# Shaping a helical minibinder against a DUF2147 protein

The surface that this binder covers combines a hydrophobic patch on the target's strands with loops rich in lysines and acidic residues. The target is a DUF2147 domain-containing protein from Novosphingobium, and the 78-residue minibinder meets it with two helices.

Target sequence: MSLMGAAAATYAPASYAAGQSASEQAIGRWATPTKHGIVEIAPCGASICGRLVESDSIRANPAFADGKNKNPALRSRPLKGLTILQGFTRSTDGWEGGSIYNPEDGGTYKATITIADADTLKLKGCIVWPLCKTQTWKRLR

Starting binder: DIFGLEGLSKEEQLITIEFQKIIRRLMTWKLEDELIELEASGKDDDITNKAKFITEQDIEYLYNQLDQLNEMEEKLKQ

Co-folded model of the target and the binder:
């Protein structure tokens, strides 16, 4: 175990890739509370994008298609790797003004991401205000 | 006509379909929360396992109704 002395610790925190701000802490892999999903959030221009990496459907069939999409032309595309979070603007507590796509119902919801702590992300999805639902996503390490 | 579409104009049917989808989404959210709570309990008794099974069936039924509503909407927009 390479325990660095106090001098190494003073510069190692600055070199950590973990974000200092709440918005930067959104980057990473997150477990969703339903369908055993895993979403990877990464930089995406001036915004962030979230890709669906795993779910129960993907585990059963890595080629499982986006069959409930409202656009028939998109129904054959696989769920694995699909961008489901996009269009966000940075906020004090995370990201706002974006959207989340739910392949289980083919619906797209306005979304807000709030970082509650280093390992906890709150995803608020709205059909139309005030018809909203908040999910708690946990960071995967 | 479980969705209440009979006798409505095309525009009224599209609005009604959207409202019916909202209802099912809200119901699904409630049931998913119940399933999360049941799974978090850690219990593996007959009562809990039956409740999980019933809740999963109800969620599947609601998603099937959402599928029907989406299909009806698609046909109306053609």
């Amino acid at each position: 175990m390479s325990l660095m002395g106090a001098a190494a610790a003073t510069y190692a925190p600055a070199s950590y890739a973990a974000g200092q701000s709440a918005s930067e802490q959104a980057i990473g892999r997150w477990a969703t509370p339903t369908k055993h999903g895993i979403v990877e959030i990464a930089p995406c221009g001036a915004s962030i994008c979230g890709r669906l990496v795993e779910s129960d459907s993907i585990r059963a069939n890595p080629a499982f298609a986006d069959g409930k999409n409202k656009n028939p032309a998109l129904r054959s595309r696989p769920l694995k790797g699909l961008t489901i979070l996009q269009g966000f603007t940075r906020s004090t507590d995370g990201w706002e003004g974006g959207s989340i796509y739910n392949p289980e119902d083919g619906g797209t919801y306005k979304a807000t991401i709030t970082i509650a702590d280093a390992d906890t992300l709150k995803l608020k999805g709205c059909i139309v205000w005030p018809l909203c639902k908040t999910q708690t996503w946990k960071r995967l390490r | 006509d479980i969705f209440g579409l009979e006798g409505l104009s095309k525009e009224e049917q599209l609005i009604t379909i959207e409202f019916q989808k909202i209802i099912r989404r809200l119901m699904t959210w409630k049931l998913e929360d119940e399933l999360i709570e049941l799974e978090a309990s850690g219990k593996d008794d007959d009562i809990t396992n039956k409740a999980k099974f019933i809740t999963e069936q109800d969620i599947e039924y609601l998603y099937n109704q959402l599928d029907q509503l989406n299909e009806m909407e698609e046909k109306l927009k053609q």

All structures here are computed, so every effect on binding is a prediction rather than a measurement. Each trial mutates the incumbent, the best design so far, and is compared with it. Residues belong to the binder unless identified as the target's.

## The two helices and their target contacts

Q: What comes of mutating glutamate 32 to aspartate in the first helix?

A: The variant is about as good a predicted binder, and the incumbent stays. Both side chains rest against target Thr34, so that contact apparently tolerates a shorter acid.

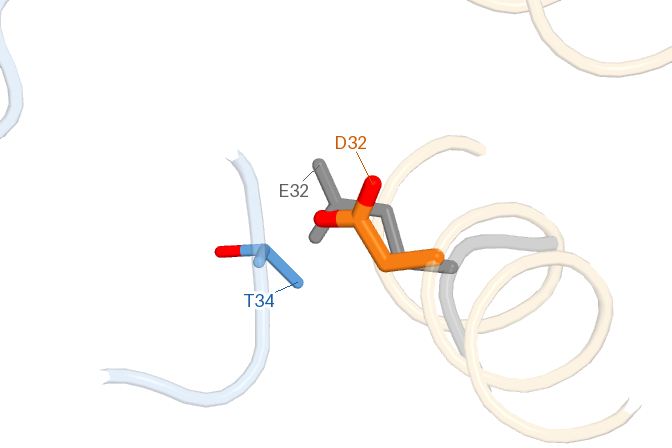
Glutamate 32 to aspartate beside target Thr34, with the old side chain gray, the new one orange and the target blue. Throughout, dashed lines are the polar contacts of just the one model drawn; only those that persist from model to model count as bonds in the text.

Q: How does the design fare with isoleucine 22 to tryptophan and glutamate 74 to valine, one in each helix?

A: It becomes a poorer predicted binder. Ile22 lies against target Ile127 and Glu74 forms a salt bridge with target Arg75, whereas the variant cannot be placed reliably. Either added bulk or lost charge could be responsible.

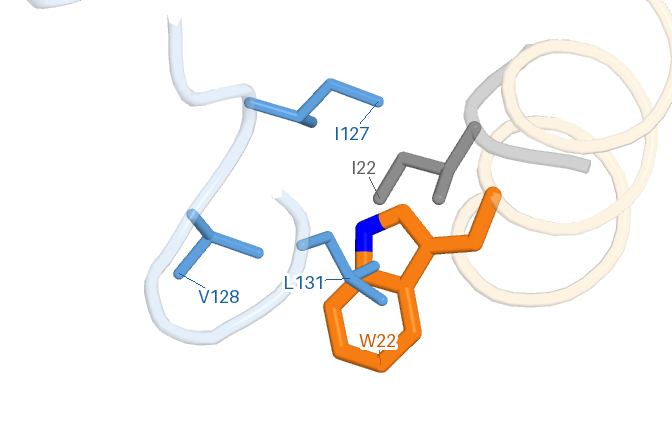
Isoleucine 22 to tryptophan, near target Ile127, Val128 and Leu131.

Q: What about tyrosine 63 to asparagine, in the second helix?

A: A poorer predicted binder results. Tyr63 sits against target Glu104 and Asp105, and with asparagine the binding arrangement is uncertain. The starting design seems to rely on the larger side chain's contact.

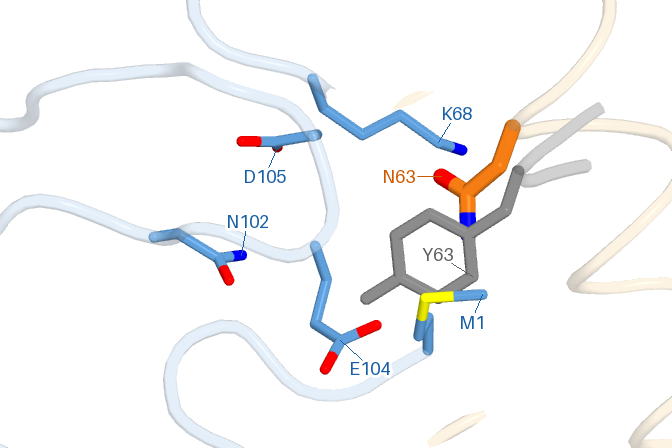
Tyrosine 63 to asparagine, among target Lys68, Asn102, Glu104 and Asp105.

Q: What follows from isoleucine 22 to leucine with aspartate 67 to glutamate?

A: This pair makes a poorer predicted binder. Originally Ile22 touches target Ile127 and Asp67, in the second helix, pairs with target Lys68; afterward no dependable complex emerges. Both mutations preserve chemical character, which suggests that shape or reach matters at one position or both.

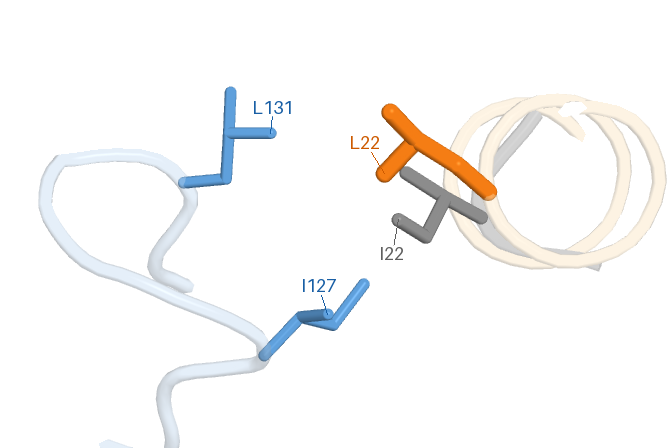
Isoleucine 22 to leucine, beside target Ile127 and Leu131.

Q: And glutamate 32 to arginine with tyrosine 63 to phenylalanine?

A: The result is a poorer predicted binder. Its placement is too uncertain to tell what happens to the contacts with target Thr34, Glu104 and Asp105. One mutation reverses a charge and the other removes a hydroxyl, and their effects cannot be separated.

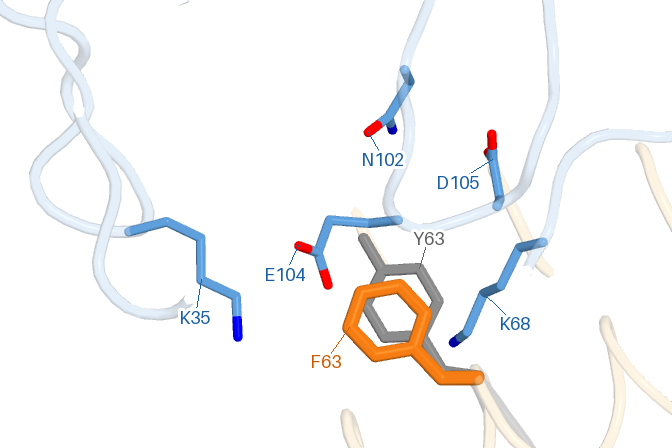
Tyrosine 63 to phenylalanine, overlaid on the earlier design's pose near target Lys35, Glu104 and Asp105.

## Around the target's acidic loop and nearby lysines

Q: What does leucine 66 to isoleucine do in the second helix?

A: It yields a better predicted binder, which becomes the incumbent. Leu66 only grazes target Asp105, while Ile66 settles against it. Branching nearer the backbone probably fits this spot more snugly, and the gain comes even though Asp67 loses its salt bridge to target Lys68.

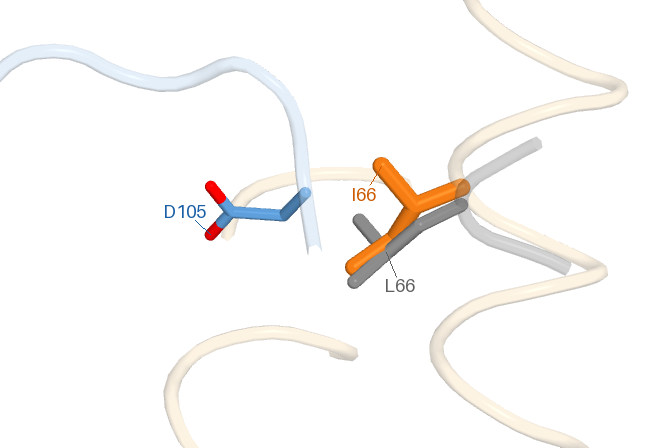
Leucine 66 to isoleucine, next to target Asp105.

Q: How do lysine 21 to aspartate and arginine 25 to asparagine play out in the first helix?

A: Together they give a far poorer predicted binder, with no trustworthy placement. Lys21 is close to the like charge of target Lys70, so an acid might seem suitable. However, Arg25 forms a salt bridge with target Asp105 and leans on target Ile127. Asparagine may replace it badly, though neither mutation is tested alone.

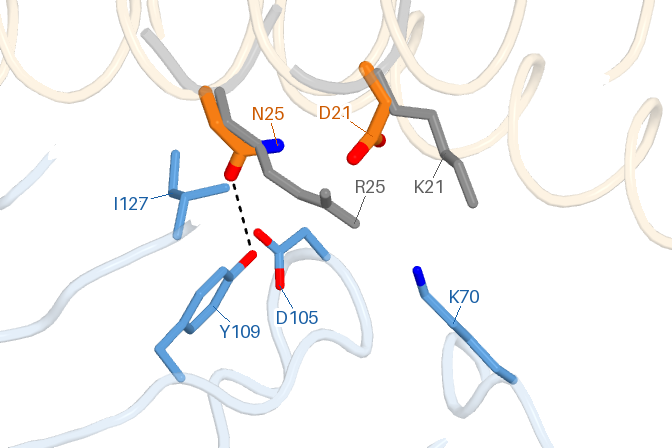
Arginine 25 to asparagine and lysine 21 to aspartate, with target Lys70, Asp105, Tyr109 and Ile127.

Q: With Ile66 in place, what is the effect of tyrosine 63 to asparagine?

A: The variant is a far poorer predicted binder. It has no well-defined position on the target, suggesting that this incumbent also depends on the ring lying against target Glu104 and Asp105.

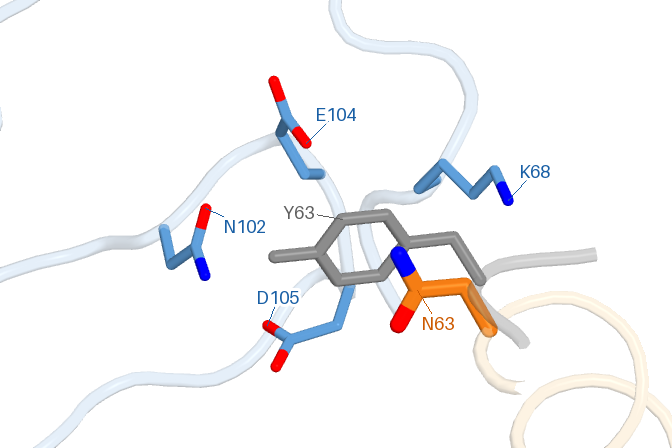
Tyrosine 63 to asparagine, near target Lys68, Asn102, Glu104 and Asp105.

Q: What happens with glutamine 20 to asparagine plus tyrosine 63 to glutamate?

A: They produce a far poorer predicted binder, whose contacts cannot be read reliably. Gln20, in the first helix, has no consistent target partner, so suspicion falls on trading the ring for an acid beside target Glu104 and Asp105. That inference is tentative and specific to this design.

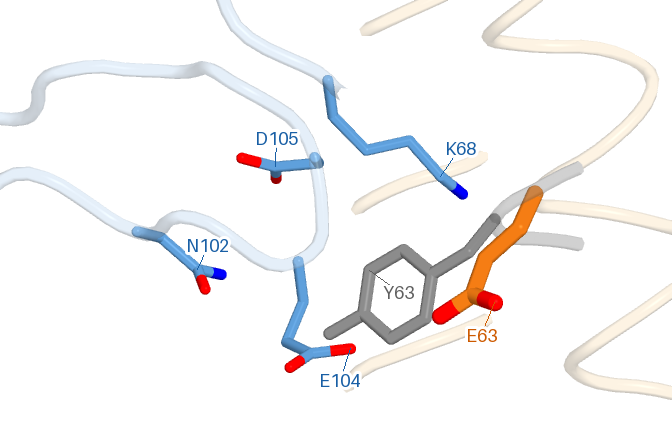
Tyrosine 63 to glutamate, near target Lys68, Asn102, Glu104 and Asp105.

Q: Where does aspartate 67 to alanine lead?

A: It leads to a far better predicted binder and a new incumbent. By now Asp67 scarcely reaches target Lys68, whereas alanine nestles against it. Asn64 also gains a hydrogen bond to that lysine, although Glu74 loses its salt bridge to target Arg75. An unpaired carboxylate is costly to shield from water, so a methyl group may allow a closer fit.

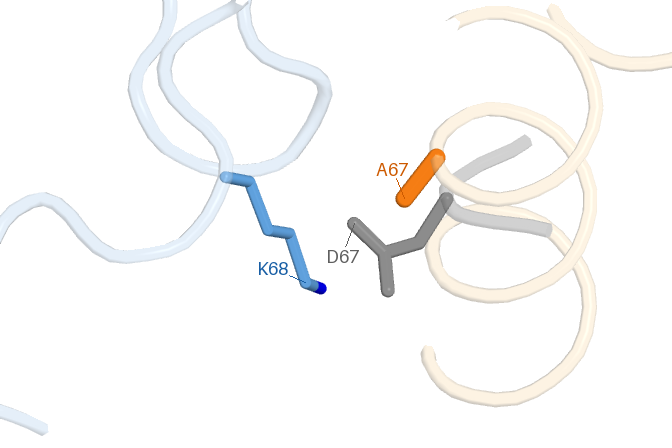
Aspartate 67 to alanine, beside target Lys68.

Q: How does the incumbent respond to isoleucine 66 to tyrosine?

A: The mutation makes a far poorer predicted binder. Tyrosine still contacts target Asp105, but Arg25 loses a hydrogen bond to target Tyr109. The large ring plausibly disturbs its surroundings.

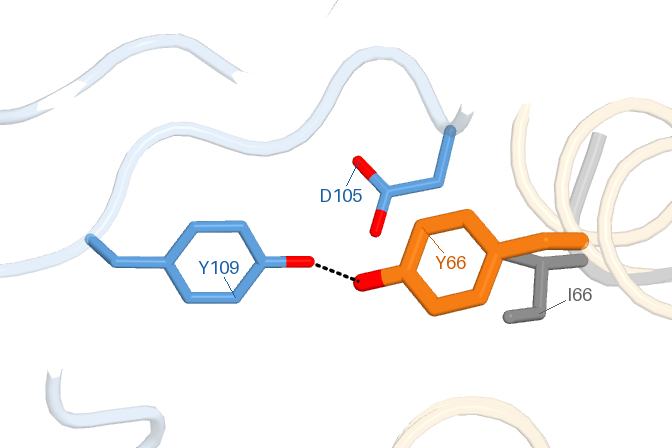
Isoleucine 66 to tyrosine, with target Asp105 and Tyr109.

Q: What does glutamate 60 to aspartate do in the second helix?

A: It gives a comparable predicted binder and is not kept. The salt bridge moves from target Lys68 to target Lys35, while the like charge of target Glu104 stays close. This looks like an even exchange.

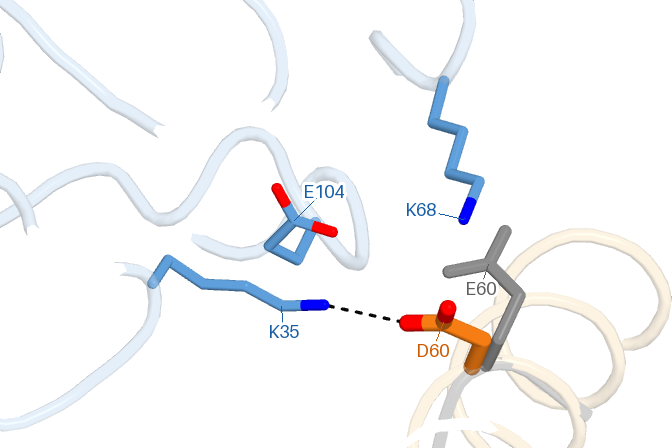
Glutamate 60 to aspartate, among target Lys35, Lys68 and Glu104.

## The edges of the site

Q: What is the outcome of glutamate 32 to leucine with glutamate 39 to alanine, both in the first helix?

A: A far poorer predicted binder emerges, without a reliable placement. In the incumbent, Glu32 rests on target Thr34 and Glu39 brushes target Pro33 and His36. Two nonpolar replacements may suit this largely polar loop badly, but such modest contacts do not explain the size of the loss.

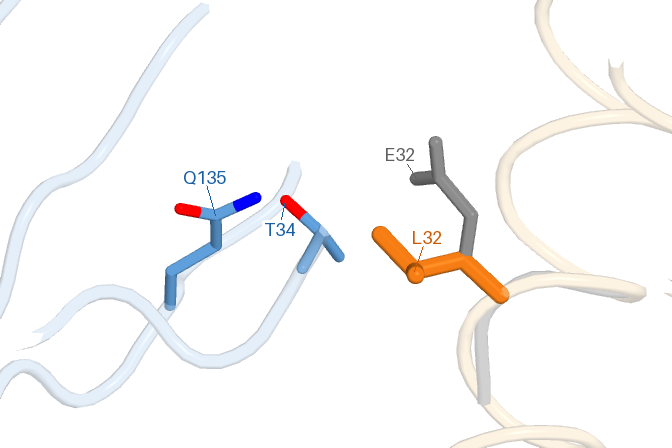
Glutamate 32 to leucine, overlaid on the earlier design's pose near target Thr34 and Gln135.

Q: What about glutamate 71 to tyrosine, toward the end of the second helix?

A: This is a better predicted binder, and it takes over as incumbent. A salt bridge to target Arg75 gives way to packing against target Pro72 and Arg75, both plausible partners for an aromatic ring. Contacts around target Lys70 also shift and may contribute: Glu74 pairs with it, Lys21 no longer holds a like charge nearby, and Asn70 stops touching it.

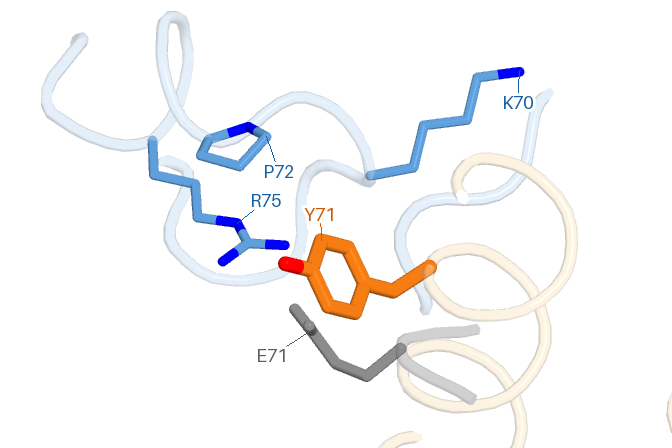
Glutamate 71 to tyrosine, with target Lys70, Pro72 and Arg75.

## The acidic loop and its neighbors

Q: With Ala67 and Tyr71 also present, how does tyrosine 63 to asparagine fare?

A: This time it is about as good a predicted binder, though the incumbent keeps Tyr63. Asparagine maintains contact with target Glu104 and Asp105, while Tyr71 slips off target Arg75. The mutations adopted since the earlier attempts probably make the interface less dependent on the ring at position 63.

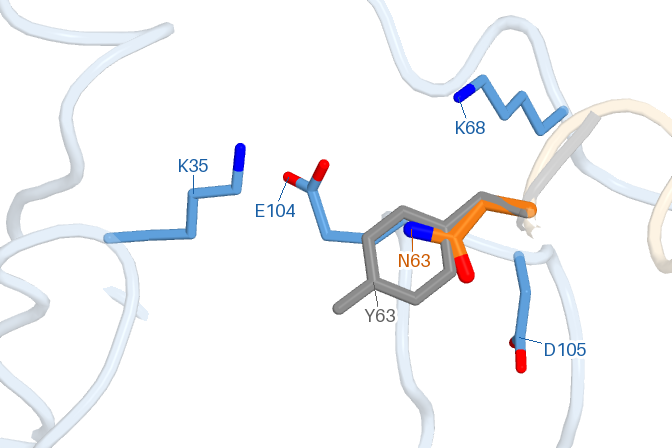
Tyrosine 63 to asparagine, among target Lys35, Lys68, Glu104 and Asp105.

Q: What comes of arginine 25 to histidine together with tyrosine 63 to glutamate?

A: The pair gives a better predicted binder, and both mutations are carried forward. His25 gives up arginine's salt bridge to target Asp105, but keeps the packing against target Tyr109 and Ile127 and hydrogen-bonds to that tyrosine. Glu63 forms a salt bridge with target Lys35, while lying against the similarly charged target Glu104.

Elsewhere, Ile22 reaches target Leu131, Glu39 hydrogen-bonds to target His36, and Ala67 meets target Asp105. Glu60 loses both its bridge to target Lys68 and its closeness to target Glu104. The gain may reflect this broad resettling, and neither mutation can claim it alone.

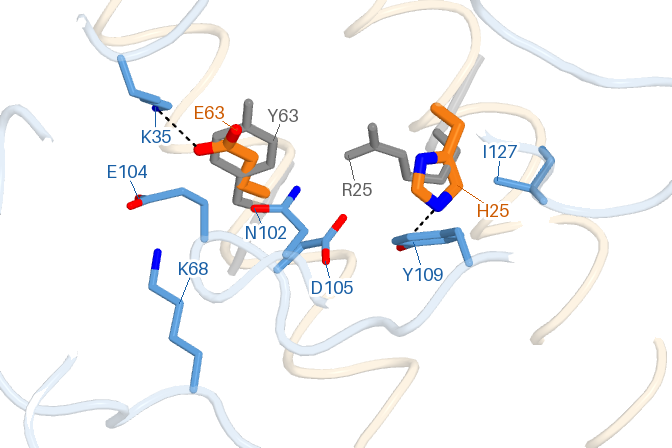
Tyrosine 63 to glutamate and arginine 25 to histidine, with target Lys35, Glu104, Asp105, Tyr109 and Ile127.

Q: What is the effect of glutamate 32 to histidine?

A: The variant is a similar predicted binder, so Glu32 stays. Histidine also lies against target Thr34, suggesting that this contact does not require a negative charge.

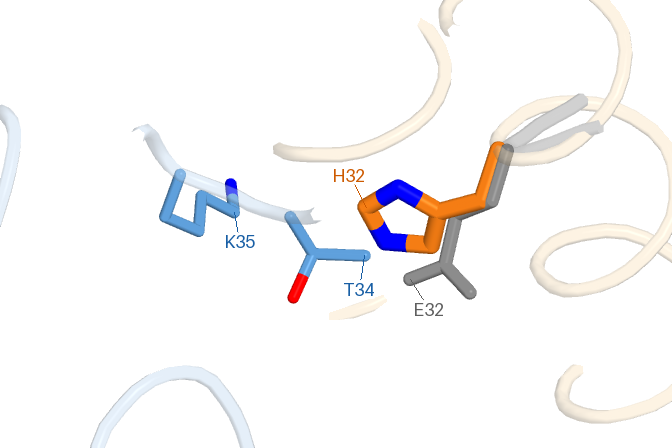
Glutamate 32 to histidine, beside target Thr34 and Lys35.

Q: How does glutamate 63 to arginine turn out?

A: It makes a poorer predicted binder. Arg63 contacts target Glu104 and Asp105 and forms a salt bridge with the former, but the bridge to target Lys35 is gone. Glu32 also leaves target Thr34, and Glu39 loses its hydrogen bond to target His36. Holding that loop seems to matter more here than matching the acidic one.

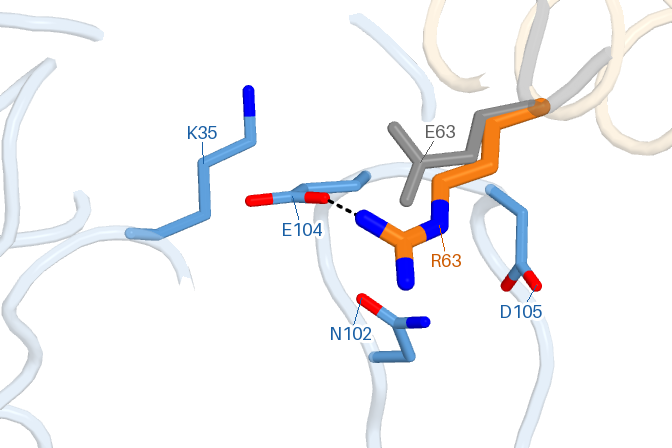
Glutamate 63 to arginine, among target Lys35, Asn102, Glu104 and Asp105.

## The whole interface

The best design carries His25, Glu63, Ile66, Ala67 and Tyr71. It is a far better predicted binder than the start, with a confidently modeled interface.

Final binder: DIFGLEGLSKEEQLITIEFQKIIRHLMTWKLEDELIELEASGKDDDITNKAKFITEQDIEYLENQIAQLNYMEEKLKQ

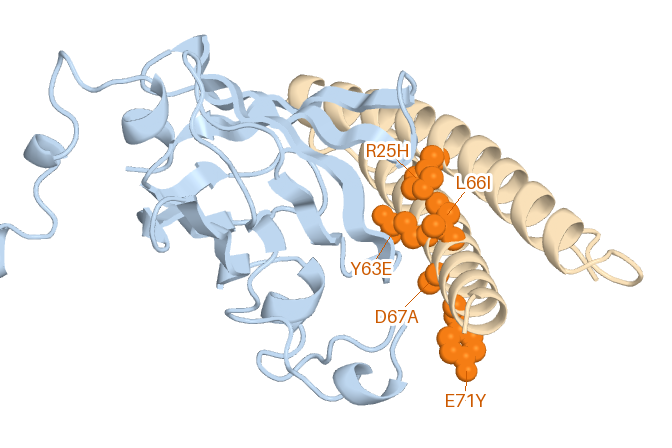
The final complex, with the target pale blue, the binder pale orange and side chains that differ from the start as orange spheres.

On the first helix, the predictions favor hydrophobic cover for target Ile127 and Leu131, supplied by Ile22 and Trp29, with Asp33 pairing to target Lys133. Positions 29 and 33 are never mutated, so their importance is inferred from contacts alone. His25 offers packing and a hydrogen bond to target Tyr109, Glu39 bonds to target His36, and position 32 accepts glutamate, aspartate or histidine.

On the second helix, they favor compact nonpolar side chains, Ile66 and Ala67, against target Asp105 and Lys68, and an aromatic Tyr71 against target Pro72 and Arg75. Alongside His25, an acid at position 63 suits target Lys35.

The predictions disfavor tyrosine at 66, arginine in place of Glu63, and removing Tyr63 before the rest of the second helix fits well. Paired mutations also warn, less decisively, against replacing Ile22, combining Asp21 with Asn25, or making both 32 and 39 nonpolar.